# Designing a minibinder for a bacterial N-acetyltransferase

The target is a bacterial N-acetyltransferase.

Target sequence: MKLETGRTTRATPMSSMPSSRENDLATIRSATVADAVRIAELSGILGYPITAKTAAARLEYLLSRSEHLVVVAEITGVVGWVHASEQYVLESGLQCEIIGLVVAADQRARGIGRGLVGRVERWAAERGLEQLSVRSNITRSESHPFYERLGYVRTKTQHVYRKPI

Starting binder sequence: MLYKARFHDEERDRDVWFYAWPNDDDPGLDLGVLTDIRRASGRDDVHYVYARSAEELLANARDRLGFSPDEVARLERAIDEAEREARQ

Predicted structure:
């Protein structure tokens, strides 16, 4: 074992194991309706099971509107997605929010989620927005450290009230 | 803490976005680069490369993303700044 000669991990035995180079590079691209099956599978991981048919219909709507961003991370296949939306709010102007973010469990090695969030941040910046928000379910303990490490500051906790119509 | 840097490569007419953030398991940084892929559709498709060391990120940027020597030098400076700030 060679001693560390810099700030790299290339001399560390476990980090020098041959691993697929495909895992270090992802394409982050706009979703298409053809992604509906995979998006639906991943949505089930997030706790929101939907059918491929439902995902396809929602993608057709979202992809037709400029205030929505739906992108996927692809290595060999789609391994994650993010949905972000902007809306014009009467009392506060343009707002931009990450609506949902999912990464496949076997791809939870760090980086894919950051890449998807980074893509949204780039999208928001290109639209002239100075901040991006996310609402994270208070019972999802993994989400809070993830966003905090990415520089998001927790500002408030909210209740959601629903009534059938 | 999160470090972010952005630069535009005039010769390649593309944007490069660099991110560095704390590693969960040790005092080092996780590093990421987003850069443009030009598609016929004009969509905002990008490549994203992740690494846990500066040497690995720079090699991937050079070998996988086709970064020029100038882009590599700019990325290297951004990595150095991120590491300096992380020590604060």
């Amino acid at each position: 074992m060679k001693l560390e000669t810099g700030r790299t991990t290339r001399a560390t035995p476990m980090s020098s194991m041959p691993s697929s180079r495909e895992n270090d590079l992802a394409t982050i691209r706009s979703a298409t309706v053809a992604d509906a099956v995979r998006i639906a599978e991943l949505s089930g991981i997030l706790g929101y099971p939907i059918t491929a048919k439902t995902a396809a219909a929602r993608l057709e709507y979202l992809l037709s509107r400029s205030e929505h961003l739906v992108v996927v991370a692809e290595i060999t296949g789609v391994v994650g997605w993010v949905h972000a939306s902007e809306q014009y709010v009467l009392e506060s102007g343009l707002q931009c929010e990450i609506i949902g973010l999912v990464v496949a469990a076997d791809q939870r090695a760090r980086g894919i989620g950051r890449g998807l969030v980074g893509r949204v941040e780039r999208w928001a910046a290109e639209r002239g927005l100075e901040q991006l928000s996310v609402r994270s379910n208070i019972t999802r303990s993994e989400s809070h450290p993830f966003y905090e490490r990415l520089g998001y500051v927790r500002t408030k906790t909210q209740h959601v009230y629903r009534k059938p119509i | 803490m999160l470090y972010k840097a952005r630069f535009h490569d005039e010769e390649r007419d593309r944007d490069v976005w660099f991110y560095a953030w704390p590693n969960d398991d040790d005092p080092g940084l996780d590093l990421g680069v987003l850069t443009d892929i030009r598609r016929a559709s004009g969509r905002d498709d990008v490549h994203y490369v992740y690494a846990r060391s500066a040497e690995e990120l720079l090699a991937n940027a050079r070998d996988r993303l086709g970064f020029s020597p100038d882009e590599v030098a700019r990325l290297e400076r951004a990595i150095d700044e991120a590491e300096r700030e992380a020590r604060q």

All structures and binding outcomes here are predicted from models of the two proteins together, rather than measured.

## The fourth strand, loops and helix

What happens when Tyr50→Phe removes a hydroxyl from the binder's fourth strand? The swap is predicted to be harmless, with no real gain, so the starting design remains the baseline, the best design so far. Either ring rests against target Arg110 and Gly111. The binder shifts and loses the backbone hydrogen bond from this position to target Asp24, while its Arg52 and Arg64 form hydrogen bonds to the backbone of target Ala109 and Glu22, respectively. These changes may offset one another.

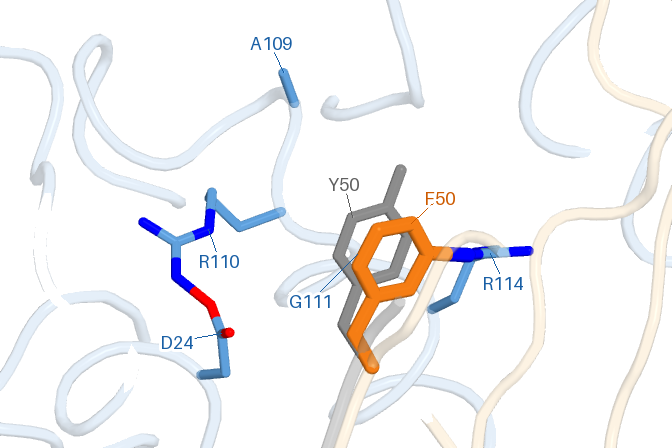
Tyr50→Phe near target Asp24, Arg110 and Gly111, with the old side chain in gray, the new one in orange and target residues in blue. In every panel, a dashed line is a polar contact in that particular model; the text goes by what most predictions agree on, which may be fewer bonds.

How does Arg38→Pro, in a binder loop, fare? It is predicted to be helpful, and this mutant becomes the baseline. Neither side chain holds a lasting contact with the target, although binder Asp30 now leans against target Arg114. Proline restricts backbone motion and might steady the loop, but the contacts offer no direct explanation.

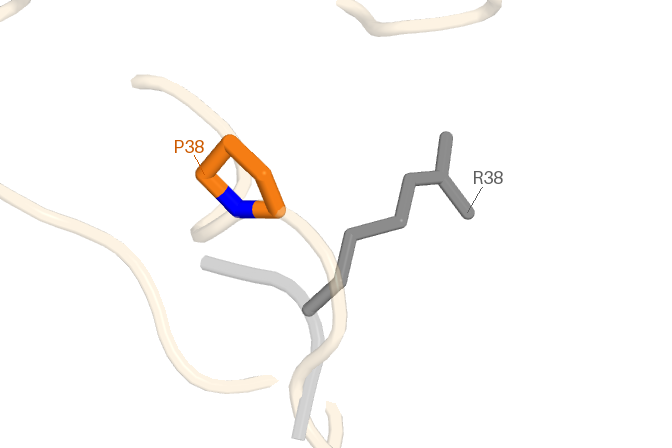
Arg38→Pro, with the old binder overlaid on the new pose and no target residue near enough to draw.

What does Arg64→Ala do in the binder's helix? The calculation neither favors nor disfavors it, and the baseline keeps arginine. The long side chain lies against target Glu22 and Leu25, whereas alanine only grazes Leu25. That packing apparently adds little.

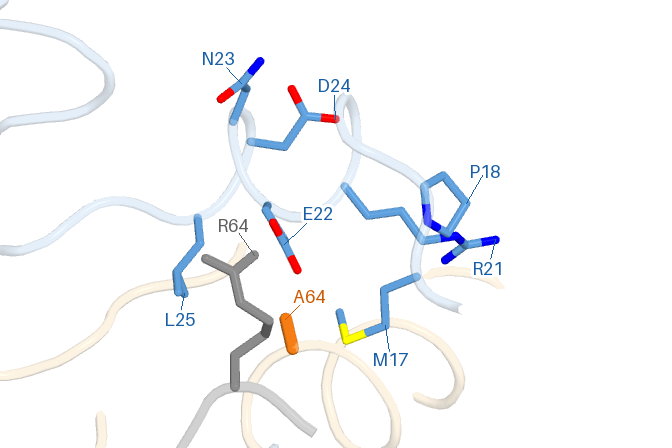
Arg64→Ala beside target Arg21, Glu22 and Leu25.

What if Arg64→Glu comes with Lys4→Arg in the binder's first strand and Asp36→Leu in its third? This mutant is strongly disfavored by the calculation and is dropped. In the baseline, binder Arg64 meets target Glu22 and Leu25, Lys4 brushes target Glu121, and Asp36 forms a salt bridge with target Arg122. The mutant has no reliable placement, so its contacts cannot be read. Leucine cannot form a salt bridge, and glutamate could repel target Glu22, but neither effect is isolated.

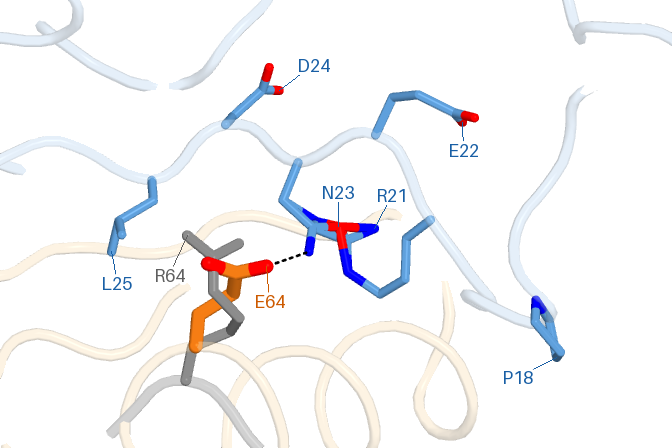
Arg64→Glu near target Glu22, Asp24 and Leu25.

Does Met1→Glu, at the binder's N-terminus, make a difference? It is predicted to be harmless but no better, leaving the baseline unchanged. Neither residue settles against the target. Elsewhere, binder Tyr19 loses its hydrogen bond to the backbone of target Gly118, and binder Asp30 and Arg64 lose some packing, all at little apparent cost.

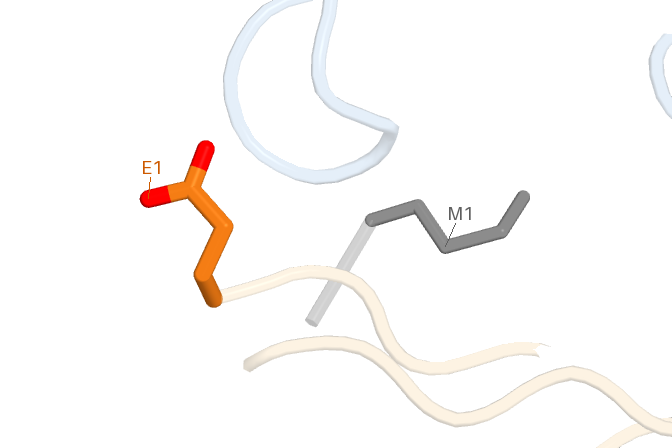
Met1→Glu, with the old binder superimposed on the new pose and no target residue close enough to show.

## The face of the binder's sheet

What comes of combining Tyr19→Phe in the binder's second strand with His47→Leu and Tyr50→Phe in its fourth? The trio is favored by the calculation and becomes the baseline. Phe19 still covers target Gly118, without tyrosine's hydrogen bond to that backbone. Leu47 takes over histidine's contact with target Leu25. Phe50 stays on target Arg110 and Gly111, giving up the hydrogen bond that tyrosine makes to target Arg114 in the outgoing baseline.

Glycines leave shallow patches that rings can cover, and leucine is a natural partner for another leucine, so nonpolar surfaces plausibly suit these spots. No single swap can take the credit, and Tyr50→Phe alone is neutral in the starting design.

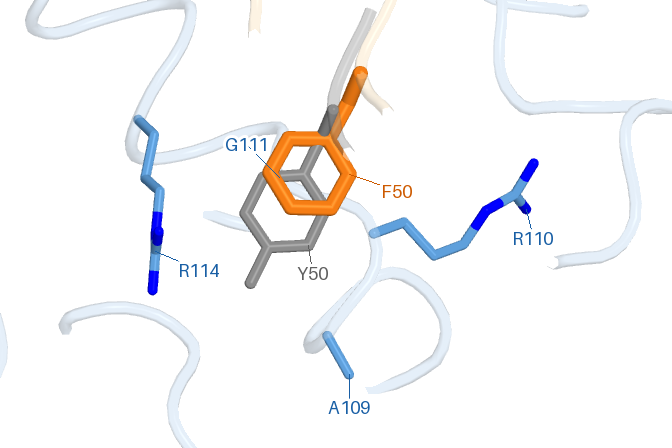
Tyr50→Phe alongside target Arg110, Gly111 and Arg114.

How about Leu34→Met in the binder's third strand, Val46→Ala in its fourth and Asn60→Phe in its helix? Together they are predicted to be very harmful, and the baseline stands. The binder shifts, with Met34 touching target Gly115 where leucine touches Gly118. Ala46 keeps the backbone hydrogen bond to target Ile28 but lacks valine's packing against it. Phe60 scarcely reaches target Asp24, to which asparagine donates a hydrogen bond. A looser fit is a reasonable inference, though the blame cannot be divided.

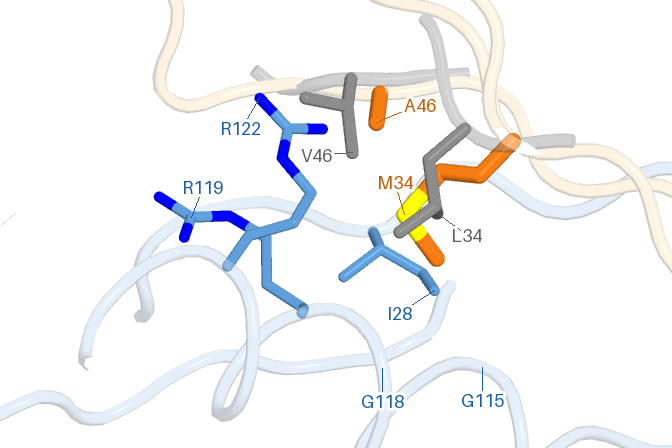
Val46→Ala and Leu34→Met near target Ile28, Gly115 and Gly118.

And if Val46→Ala is joined instead by Lys4→Arg and, in the fourth strand, Tyr48→Phe? The calculation disfavors this mutant, so it is set aside. Arg4 preserves the salt bridge that lysine now makes with target Glu121, while Ala46 again loses side-chain contact with target Ile28. Phe48 keeps its backbone bond to target Ala26 and its packing on Ile28 and Gly115. It loses tyrosine's packing on target Gly111 and the hydrogen bonds to the backbone of Gly111 and Gly115. The swaps at 46 and 48 are therefore the likelier causes.

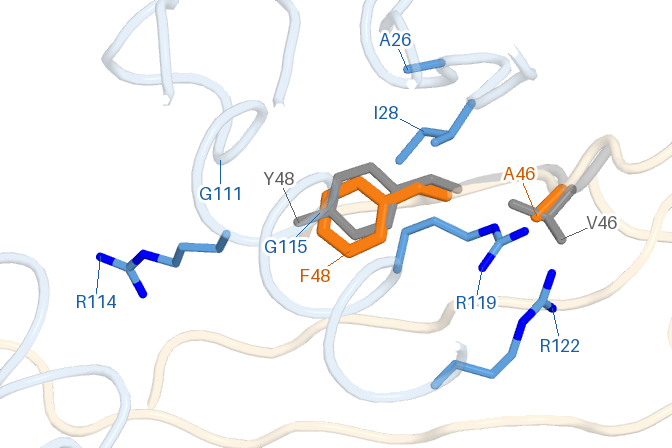
Tyr48→Phe and Val46→Ala beside target Ala26, Ile28, Gly111 and Gly115.

What follows from Phe19→Arg and Pro22→Ile in the binder's second strand, plus Asp30→Ser in its third? The set is predicted to be severely harmful and is discarded. In the baseline, Phe19 covers target Gly118, Pro22 lightly touches target Arg114 and Arg149, and Asp30 forms a salt bridge with target Arg114. No trustworthy arrangement emerges for the mutant. Adding a positive charge and removing a negative one may both be unwelcome on this arginine-rich surface.

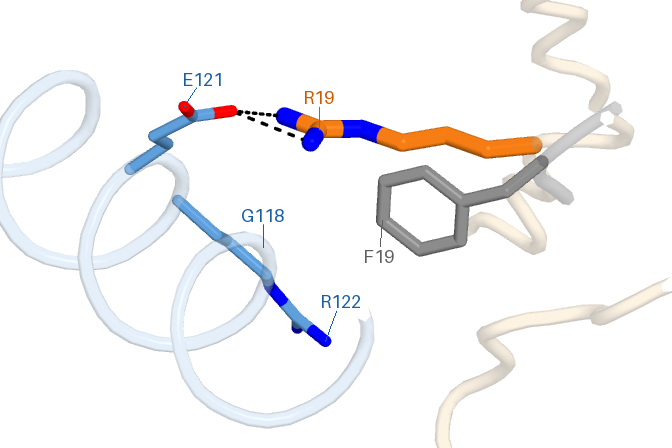
Phe19→Arg near target Gly118, Glu121 and Arg122.

## Around the target's arginines

What is the effect of Asp24→Pro in a binder loop? The swap is predicted to be harmless, without improving on the baseline, and is not kept here. Proline retains aspartate's packing against target Arg149 but cannot form its salt bridge, while binder Phe50 gains contact with target Arg114. This exposed charge pair seems dispensable, perhaps because water competes for both partners.

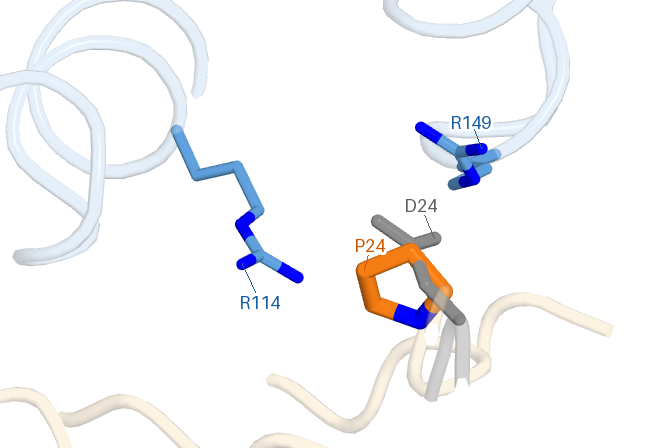
Asp24→Pro beside target Arg114 and Arg149.

How does the binder respond to Asp24→Tyr with Asp36→Leu and, near its N-terminus, Leu2→Met? This mutant is heavily disfavored by the calculation and goes no further. Tyr24 rests on target Arg149 without a salt bridge. Met2 only skims target Leu150 and Gly151, where leucine sits firmly on Leu150. Leu36 hardly meets target Arg122, aspartate's charge partner. Since proline at 24 tolerates losing the bridge to Arg149, suspicion falls on the other losses or on tyrosine's bulk.

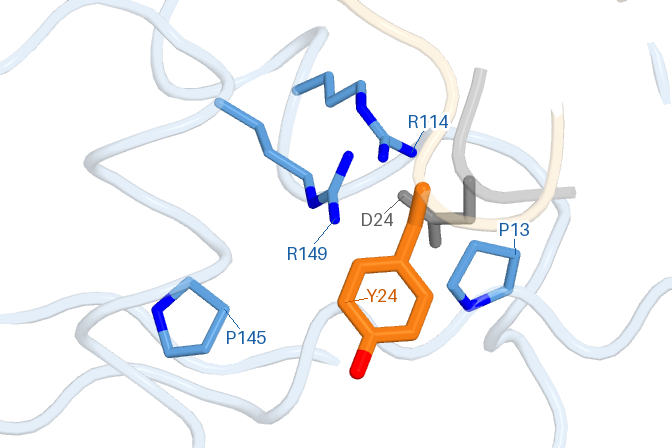
Asp24→Tyr near target Arg114, Pro145 and Arg149.

What about Asp24→Glu, Asp30→Glu and Phe50→Leu in the binder? The combination is predicted to be very harmful, so the baseline holds. The longer acids keep their salt bridges, Glu24 with target Arg149 and Glu30 with target Arg114, although Glu30 no longer packs against its partner. Leu50 touches target Arg110 but misses Gly111, and binder Tyr48 loses its packing on target Gly111 and its hydrogen bond to Gly115. Preserving charge is evidently not enough, and a flat ring may fit this patch better than a branched chain.

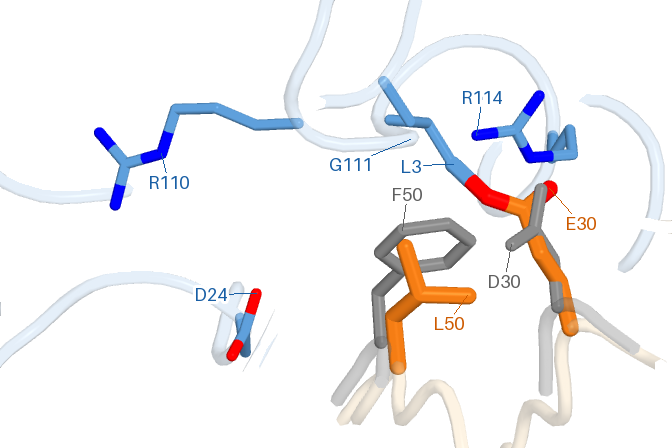
Phe50→Leu and Asp30→Glu near target Arg110, Gly111 and Arg114.

Where does Asp36→Trp, alone in the binder's third strand, lead? It is disfavored by the calculation, and aspartate stays. Tryptophan lies against target Arg122 and Glu126, replacing the salt bridge to Arg122. Elsewhere, contacts are traded, with binder Leu47 reaching target Thr27 and Tyr48 losing its hydrogen bond to target Gly115. Together with the mutants carrying Leu36, this suggests that the position needs a negative charge more than nonpolar surface.

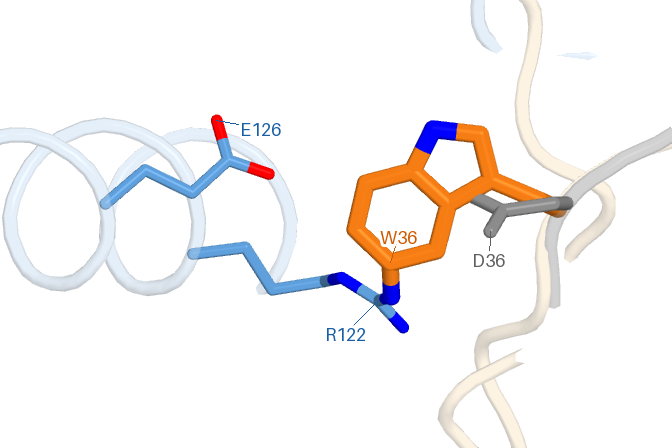
Asp36→Trp next to target Arg122 and Glu126.

## The paired strands and their surroundings

What results from Asp45→Tyr in a binder loop, Tyr48→Asn in the adjoining strand and Leu65→Met in the helix? They are predicted to be highly harmful as a group and are not retained. In the baseline, Asp45 lies against target Arg29, Leu65 just reaches target Leu25, and Tyr48 spans target Ile28, Gly111 and Gly115. The mutant cannot be placed with confidence. Asparagine is probably too short to fill tyrosine's site, though the other swaps may contribute.

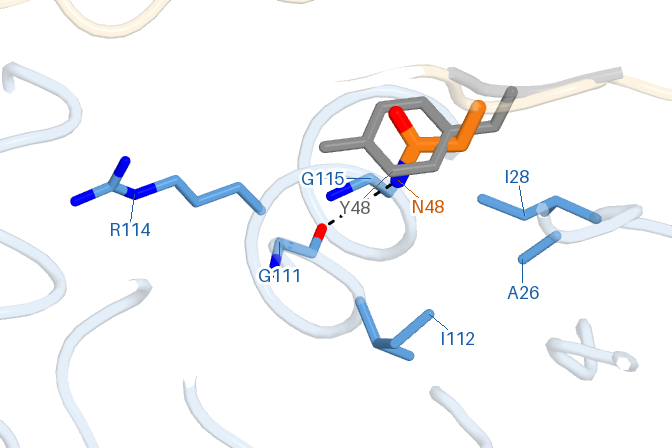
Tyr48→Asn among target Ala26, Ile28, Gly111 and Gly115.

What happens when Asp24→Pro accompanies Gly42→Arg in another binder loop and Asn60→Leu in the helix? The combination is predicted to be helpful and becomes the baseline. Pro24 again rests on target Arg149 without a salt bridge, and neither residue at 42 has a persistent target contact. Leu60 packs against target Asp24 in place of asparagine's hydrogen bond.

Binder Phe50 also reaches target Arg114, and binder Glu56 no longer sits near the like-charged target Asp24, although binder Arg52 now approaches the like-charged target Arg114. Because proline alone is neutral, the gain probably involves one or both of its companions.

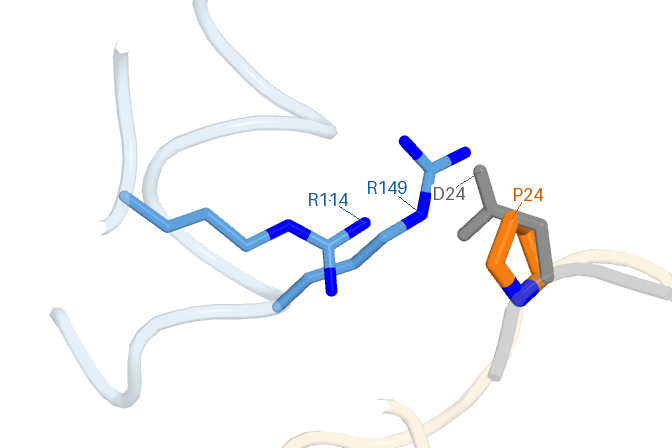
Asp24→Pro with target Arg114 and Arg149.

How does Val46→Trp play out in the binder's fourth strand? The calculation strongly disfavors it, and valine remains. The backbone bond to target Ile28 survives, but the large ring packs against target Arg119 and Arg122 instead of Ile28. The binder shifts, taking its Phe19 off target Gly118 and breaking the salt bridge from its Asp30 to target Arg114. A new bridge from binder Asp15 to target Arg122 does not compensate. With alanine also losing the Ile28 packing, this site appears to suit a medium-sized side chain.

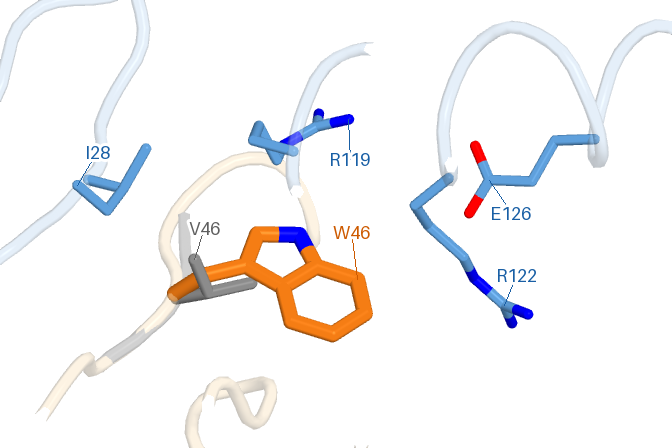
Val46→Trp near target Ile28, Arg119 and Arg122.

What does Tyr48→Phe do alongside Asp15→Asn in the binder's second strand and Asp26→Ser in a loop? This mutant is predicted to be harmful, and the baseline is retained. Asn15 loses aspartate's faint contact with target Arg122, and position 26 has no stable target contact either way. The binder shifts, and Phe48 keeps the backbone bond to target Ala26 and the packing on Ile28, Gly111 and Gly115. Missing are the hydroxyl's hydrogen bonds to the backbone of those glycines. Both mutants carrying Phe48 fall behind, which points to the hydroxyl, although neither isolates it.

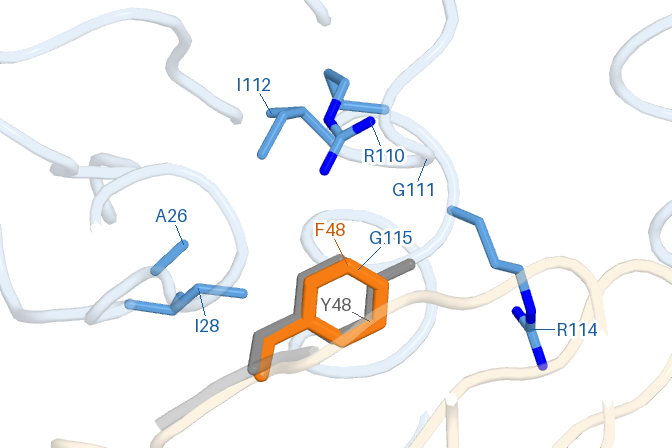
Tyr48→Phe beside target Ile28, Gly111 and Gly115.

## What this target wants

The best design carries Tyr19→Phe, Asp24→Pro, Arg38→Pro, Gly42→Arg, His47→Leu, Tyr50→Phe and Asn60→Leu. The calculation greatly favors it over the start, and its interface is modeled with confidence.

Final binder sequence: MLYKARFHDEERDRDVWFFAWPNPDDPGLDLGVLTDIPRASRRDDVLYVFARSAEELLALARDRLGFSPDEVARLERAIDEAEREARQ

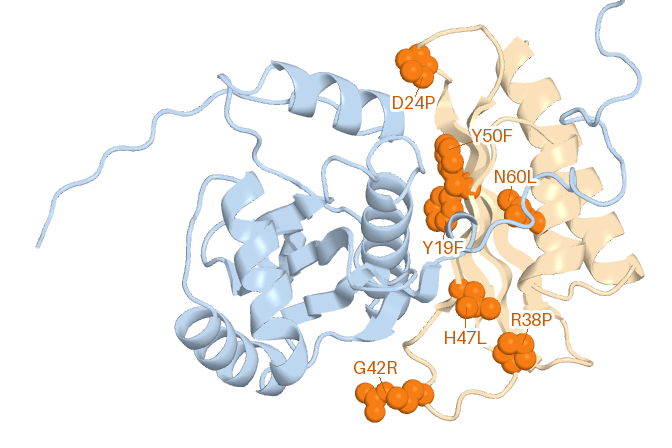
The whole final complex, with the target in pale blue, the binder in pale orange and side chains that differ from the start as orange spheres.

The predictions favor a binder whose fourth strand pairs with the target's strand, through backbone hydrogen bonds from Val46 to target Ile28 and from Tyr48 to target Ala26. Position 46 suits a compact, branched side chain. Position 48 appears to need tyrosine's ring and hydroxyl together, to engage target Gly111 and Gly115.

Around this pairing, the favored design uses nonpolar surfaces. Binder Phe19 and Leu34 cover target Gly118, Phe50 covers target Gly111, and Leu47 and Val49 meet target Leu25. Binder Trp17 and Trp21, never varied, lie against target Arg122 and Arg114, respectively. Charge pairing is favored most clearly between binder Asp36 and target Arg122, while binder Asp30 and Lys4 pair with target Arg114 and Glu121. Binder positions 1, 24 and 64 each tolerate at least one very different residue.

The predictions argue against a bulky ring at 46 or a nonpolar replacement for Asp36. Less directly, since the evidence comes from combined swaps, they discourage shrinking Val46, removing the hydroxyl of Tyr48, or giving up the rings at 19 and 50.